Student: What is the target, and where does the binder sit?

Tutor: It is a PemK/MazF family toxin from a type II toxin-antitoxin system of Actinomycetota. A helical minibinder of 63 residues covers a leucine-rich patch bordered by charged side chains. All structures and outcomes here are computed predictions, untested by experiment.

Student: The target sequence is: MPANRRGDCLERRGDRRHDRRGALVTPAQGDIWWAEAEDRRRPVLVVTRDEAVPVLGRILVAPVTRTVRGIPTEMPLDAADGLPQPCAASFDNLQPIRKSFLTDRLGSIRHRRYEICAALEALADC

The starting binder is: SIRRRAFRELRRAVRRAREEEGVESKPELYQILYDVLQRRAGGLSETEKLIVLEKFFNRVPSS

Computed backbone of the complex, before any changes:
């Protein structure tokens, strides 16, 4: 079901590449990827730093949605970042994800790494 | 606080890994520290452990 929870920043999938086990690209901090979960797929921003990615079973990602609330724990994203419409990576909803769920790299905001750090520091919990 | 205690445990673990075990690589260090959180911060969720670890490395100078 398409459901209201989708937040479909990348609804129009004109071209899909799926490579679960044979993926040769290692996720890197700042990357934006399609992530396929059991009941849906959505874009996510990779938050885990590069040196940790190969040694962790799951890495930290921020979901990317079209709901933009303009709060300090969001990073706004747009076409310059590889997304066809305005959206935001939500650090309020950070999730651990298996690397094998990342299917297609959409883009990267590696040049905005300090914003990733700032959004993470704005998060109050531990 | 809980986060402050976790940071203290991580700092001790870094010193031990470098001085007693000769750990040089950051990926190996990262794995060791995650395991420390698993043993000593069992009250934190997997998400919270990953967040704590990222924040820890954002603050640690390379010296």
């Amino acid at each position: 079901m398409p459901a209201n929870r989708r937040g479909d920043c990348l609804e129009r999938r004109g071209d899909r590449r799926h490579d679960r086990r044979g993926a040769l690209v290692t996720p890197a901090q700042g990357d934006i990827w399609w992530a396929e979960a059991e009941d849906r797929r959505r874009p996510v921003l990779v938050v885990t730093r590069d040196e940790a990615v190969p040694v962790l079973g799951r890495i930290l990602v921020a979901p990317v949605t079209r709901t933009v609330r303009g709060i300090p724990t969001e990073m706004p994203l747009d076409a310059a970042d590889g997304l066809p419409q305005p959206c935001a990576a939500s650090f309020d909803n950070l999730q651990p994800i298996r690397k094998s769920f990342l299917t297609d790299r959409l883009g990267s905001i590696r040049h905005r790494r300090y914003e990733i750090c700032a959004a993470l520091e704005a998060l109050a919990d531990c | 606080s809980i986060r402050r205690r976790a940071f203290r445990e991580l700092r001790r673990a870094v010193r031990r890994a470098r001085e007693e075990e000769g750990v040089e690589s950051k990926p190996e260090l990262y794995q060791i520290l995650y395991d420390v959180l698993q043993r000593r911060a069992g009250g934190l969720s997997e998400t919270e452990k990953l967040i704590v670890l990222e924040k820890f490395f954002n603050r640690v100078p390379s010296s």

Each step edits the baseline, the best design so far. What does Y34R/L50W/R59E do?

Tutor: Binder Y34 touches target L56, L50 meets target L56, L60 and P96, and R59 pairs with target E121. The result is a large predicted loss, with no reliable placement of the binder. Crowding or misplaced charge could be responsible, but no replacement is isolated.

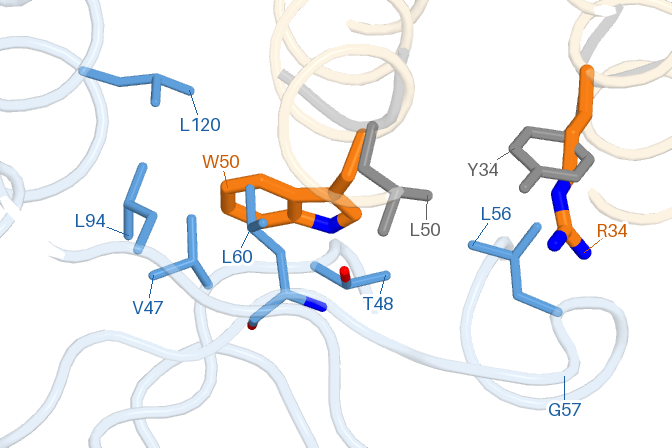
L50W and Y34R overlaid on the earlier pose near target L56 and L60, with old side chains gray, new ones orange and target residues blue. The close-ups each come from a single predicted structure, whose polar contacts are dashed; some don't hold up in repeat predictions, and the text doesn't count them.

Student: And I51V, where the isoleucine rests against target L60, L94 and L123?

Tutor: It is computed to be favorable and becomes the baseline. Valine only grazes those leucines, so losing a carbon may let the helix settle more comfortably.

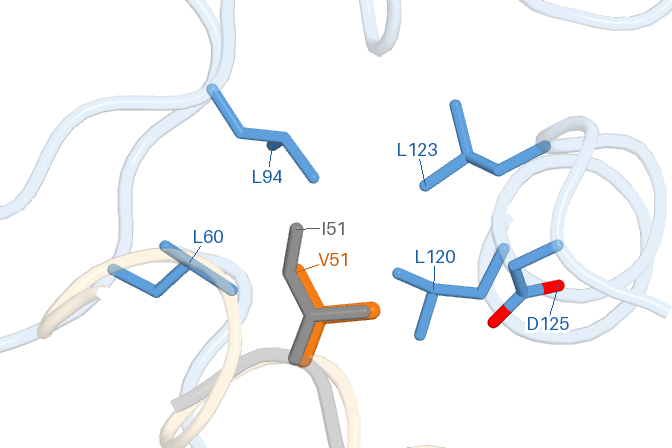
I51V among target L60, L94 and L123.

Student: What about R4E/N58D?

Tutor: Binder R4 has no lasting contact, while N58 hydrogen-bonds to target R49 and touches C117. The pair is predicted to bind more weakly and is dropped. D58 forms a salt bridge with target R49, so the contacts don't explain the loss.

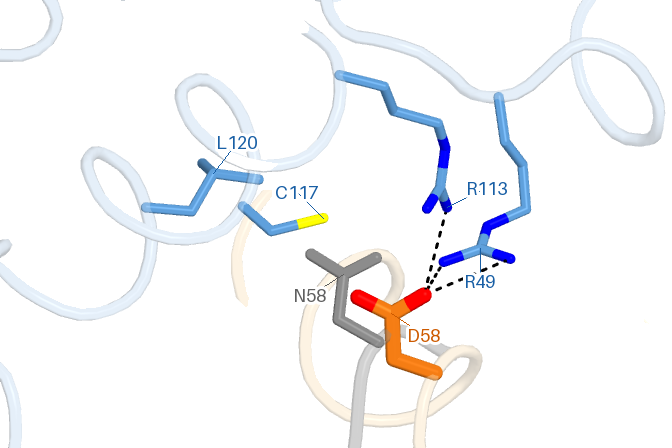
N58D near target R49, R113 and C117.

Student: Binder Y30 lies against target R49, A52 and L56. How does Y30W fare?

Tutor: It is expected to be a much weaker binder. No dependable pose emerges, perhaps because the double ring is too bulky here.

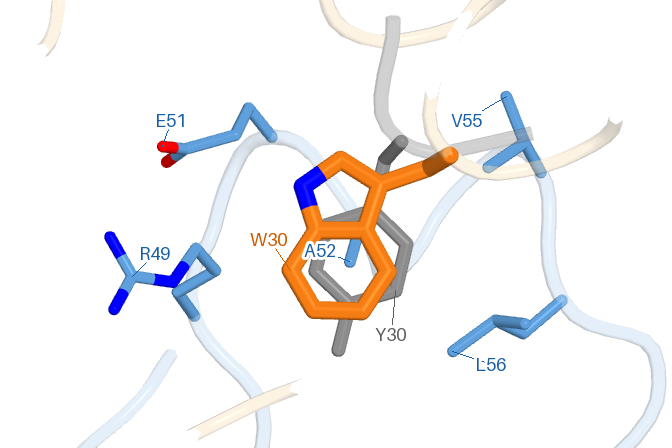
Y30W beside target R49, A52 and L56.

Student: And K26D, at a lysine touching target E51?

Tutor: Predicted binding is about the same, so the lysine stays. The aspartate still touches E51 despite their like charges, suggesting that charge matters little here.

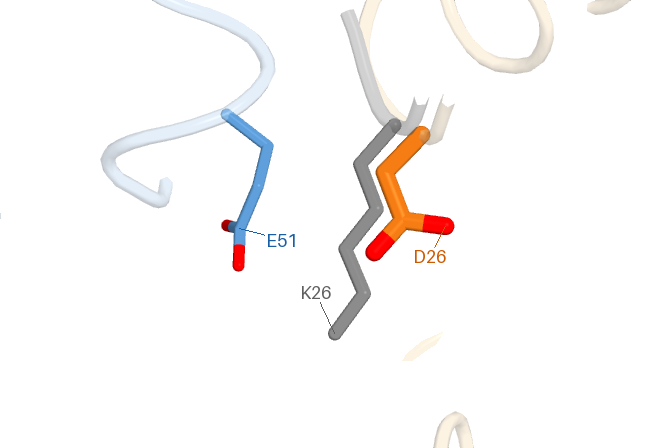
K26D beside target E51.

Student: What does N58Y do, given the asparagine's contacts with target R49 and C117?

Tutor: It is predicted to destabilize the complex greatly. The tyrosine hydrogen-bonds to target Q29 and touches R49, C117 and L120. Other contacts appear too, but binder R59 loses its salt bridge to target E121. Fitting the ring may force a costly shift.

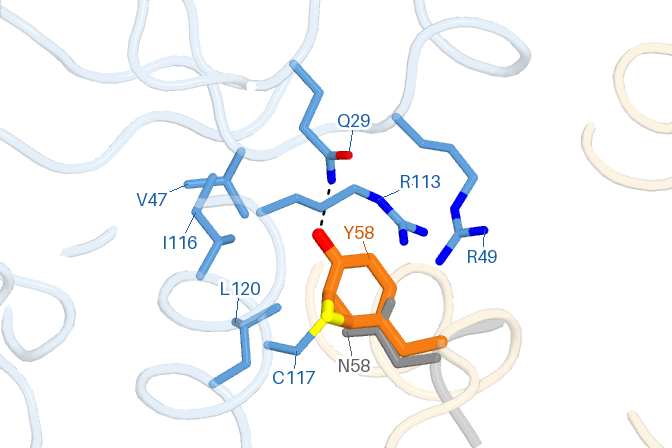
N58Y among target Q29, R49, C117 and L120.

Student: How about I32T/L53M/N58D?

Tutor: Binder I32 and L53 make no persistent contact, and N58 again meets target R49 and C117. This step is a predicted gain, and all three replacements carry forward. D58 now bridges to both target R49 and R113, a plausible setting for an acid. Since N58D with R4E was a predicted loss, its companions evidently matter, and it cannot take sole credit.

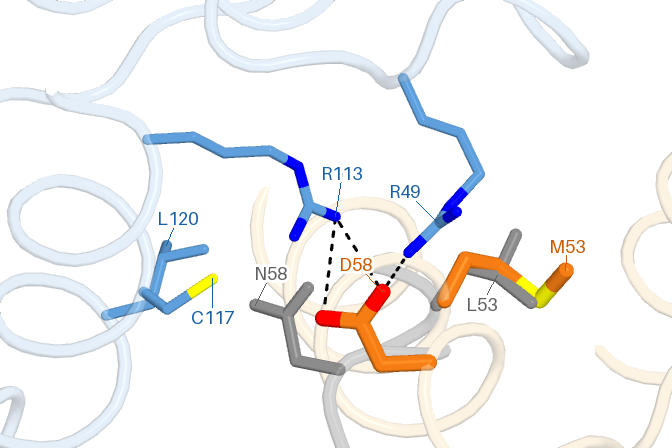
N58D and L53M, with target R49 and R113.

Student: What happens with K26L/E46Q/E54G?

Tutor: Binder K26 touches target E51, and E46 pairs with target R58 and touches P96. Binder E54 lies against target T48 and holds R49 through a salt bridge and a backbone hydrogen bond. The combination is computed to be highly unfavorable, leaving the pose uncertain. Glycine removes that grip and may loosen the helix, though the other replacements could contribute.

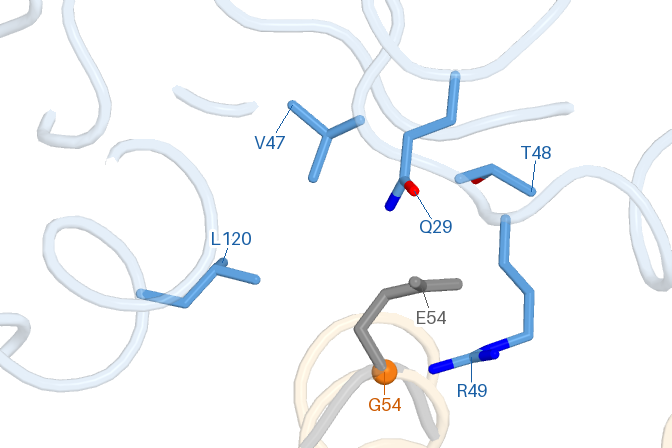
E54G overlaid on the earlier pose near target T48 and R49.

Student: And K26Q/Y30F? The lysine touches target E51, and the tyrosine target R49, A52 and L56.

Tutor: The prediction is essentially unchanged, and the baseline stands. Both new residues keep those contacts, so the hydroxyl of binder Y30 seems dispensable.

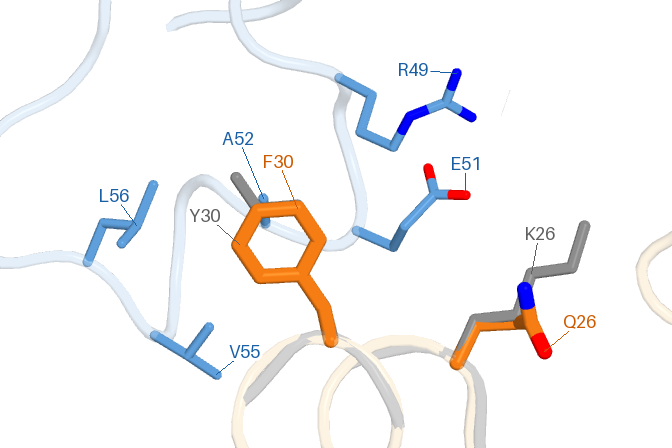
Y30F and K26Q near target R49, E51 and L56, with the old binder overlaid on the new pose.

Student: Binder T47 sits against target L94. What about T47E?

Tutor: That variant is predicted to bind far more weakly and cannot be placed with confidence. A longer, charged side chain probably suits this greasy spot poorly.

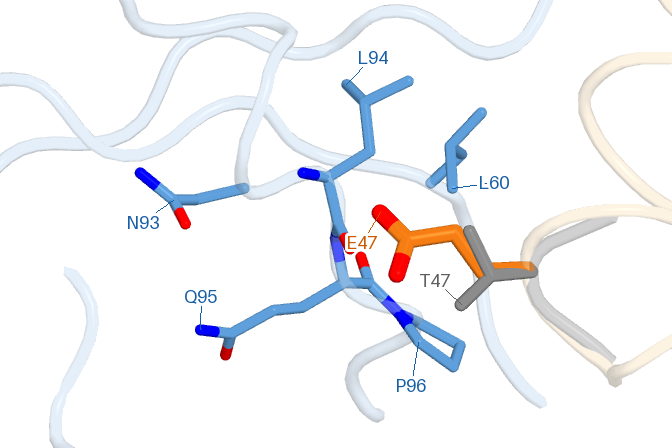
T47E overlaid on the earlier pose near target L94 and P96.

Student: And K55T, where the lysine touches target L120 and hydrogen-bonds to its backbone?

Tutor: It is computed to be roughly neutral and is not kept. Threonine still touches L120, suggesting that the hydrogen bond adds little. Binder R3 also loses contact with target D125.

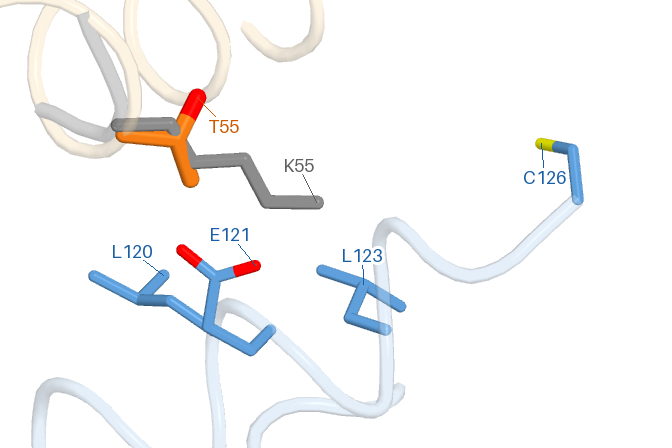
K55T near target L120 and E121.

Student: What does R3L/P61M do?

Tutor: Binder R3 touches target D125, while P61 has no regular partner. The pair is predicted to stabilize the complex and joins the baseline. L3 still touches target D125 and M61 gains no steady contact, so the contacts offer little explanation. Removing proline may help the third helix, but neither replacement is tried alone.

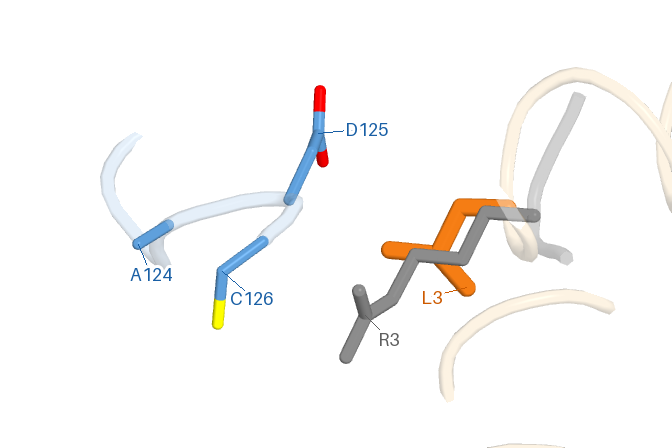
R3L beside target D125.

Student: How about V14M/Y34F? The valine has no stable target contact, and the tyrosine leans on target L56.

Tutor: Expected binding hardly moves, so neither is adopted. F34 keeps that contact and M14 makes none. Binder E54 gains a backbone hydrogen bond with target R49, while binder L3 and K55 let go of target D125.

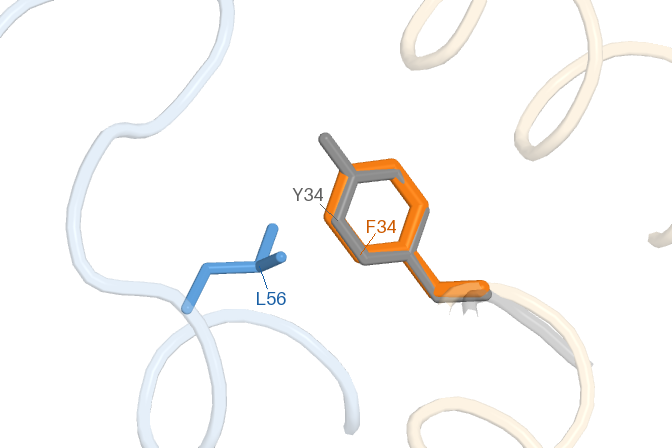
Y34F beside target L56.

Student: And Y34F alone, from that same contact with target L56?

Tutor: It is expected to be a weaker binder. The ring still meets L56, and binder E54 gains the same hydrogen bond but loses touch with target L120. The hydroxyl may help indirectly, and V14M may have offset its removal.

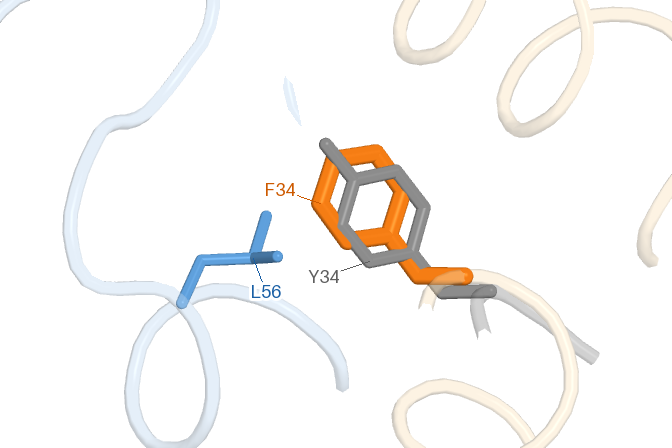
Y34F as a single replacement, with target L56.

Student: What comes of S25E/K55L?

Tutor: Binder S25, in a loop, has no consistent contact. K55 bonds to the backbone of target L120 and pairs with D125. Little change is predicted, and the baseline holds. L55 rests against target L120 and E121, while binder L3 and V51 lose their contacts with target D125 and L123. Nonpolar packing may compensate for the lysine's polar bonds.

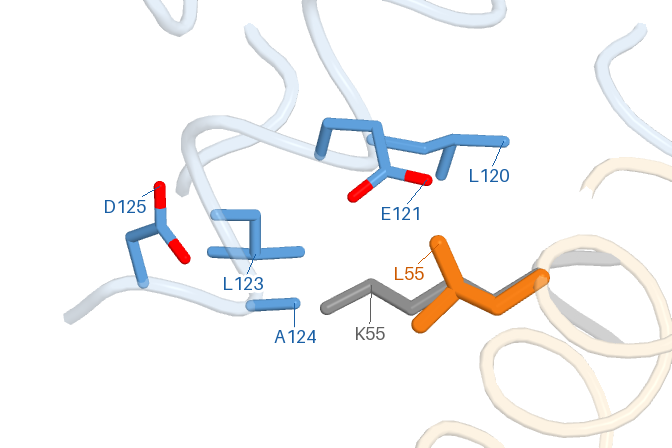
K55L near target L120, E121 and D125.

Student: And Y30I/F57D? Both rings touch target R49, and the tyrosine also reaches target A52 and L56.

Tutor: A large predicted loss follows. I30 shifts to target E51, A52 and V55, and D57 only brushes target R49. Binder L50 and V51 also change partners. The rings may help seat the binder, though their separate roles are unresolved.

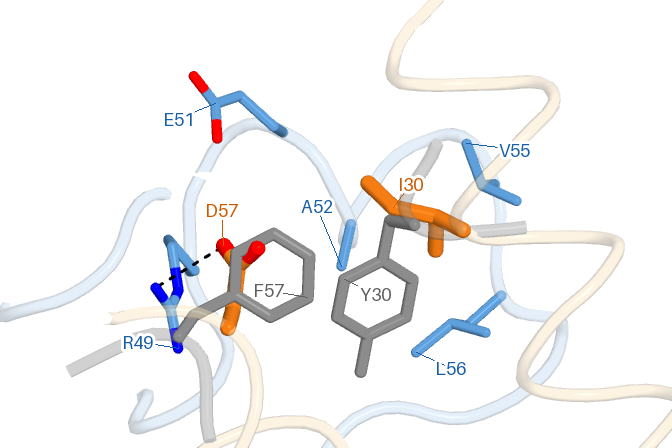
Y30I and F57D near target R49, A52 and V55.

Student: What about F7E/K26A/Q31L?

Tutor: Binder F7 has no sustained contact, K26 touches target E51, and Q31 touches target V55. The set is computed to be unfavorable. A26 and L31 keep those partners and E7 has none, while binder E54 loses contact with target L120. The cause is unclear from the contacts, though replacing phenylalanine with an acid might disturb the binder's own fold.

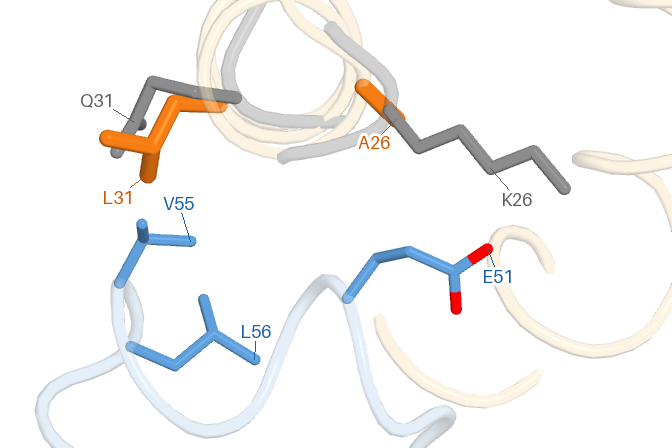
K26A and Q31L near target E51 and V55.

Student: Which design is best overall?

Tutor: The one carrying R3L/I32T/I51V/L53M/N58D/P61M, which has a confidently modelled interface and is predicted to bind far more tightly than the start. Its sequence is: SILRRAFRELRRAVRRAREEEGVESKPELYQTLYDVLQRRAGGLSETEKLVVMEKFFDRVMSS

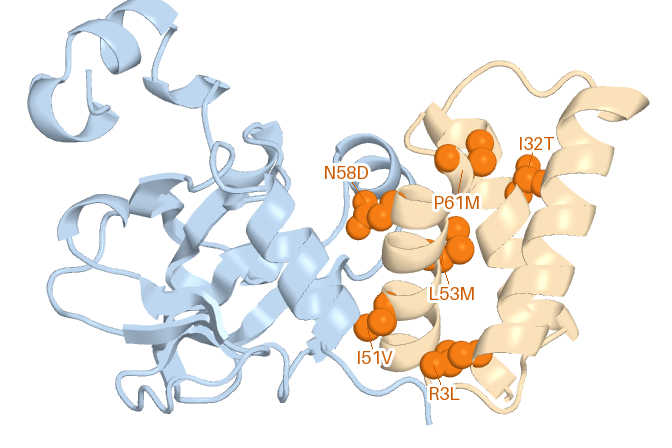
The final complex, with the target pale blue, the binder pale orange and side chains that differ from the start as orange spheres.

Student: So what does this target want from a binder?

Tutor: The predictions favor modest, uncharged side chains against the target's leucines: binder T47, L50 and V51, with valine preferred to isoleucine at 51. Around target R49, they favor the binder's acids E54 and D58, the latter also reaching target R113, together with single aromatic rings at 30 and 57. The evidence for positions 50, 54 and 57, and for D58, comes from combined replacements. Binder Y34 is best kept against target L56, and binder E46 and R59 supply outer salt bridges, while positions 26 and 55 appear tolerant.

The predictions argue against tryptophan at binder position 30, tyrosine at 58 and glutamate at 47, and against combinations that strip away E54 or both rings beside target R49. They favor a comfortable fit over extra contacts.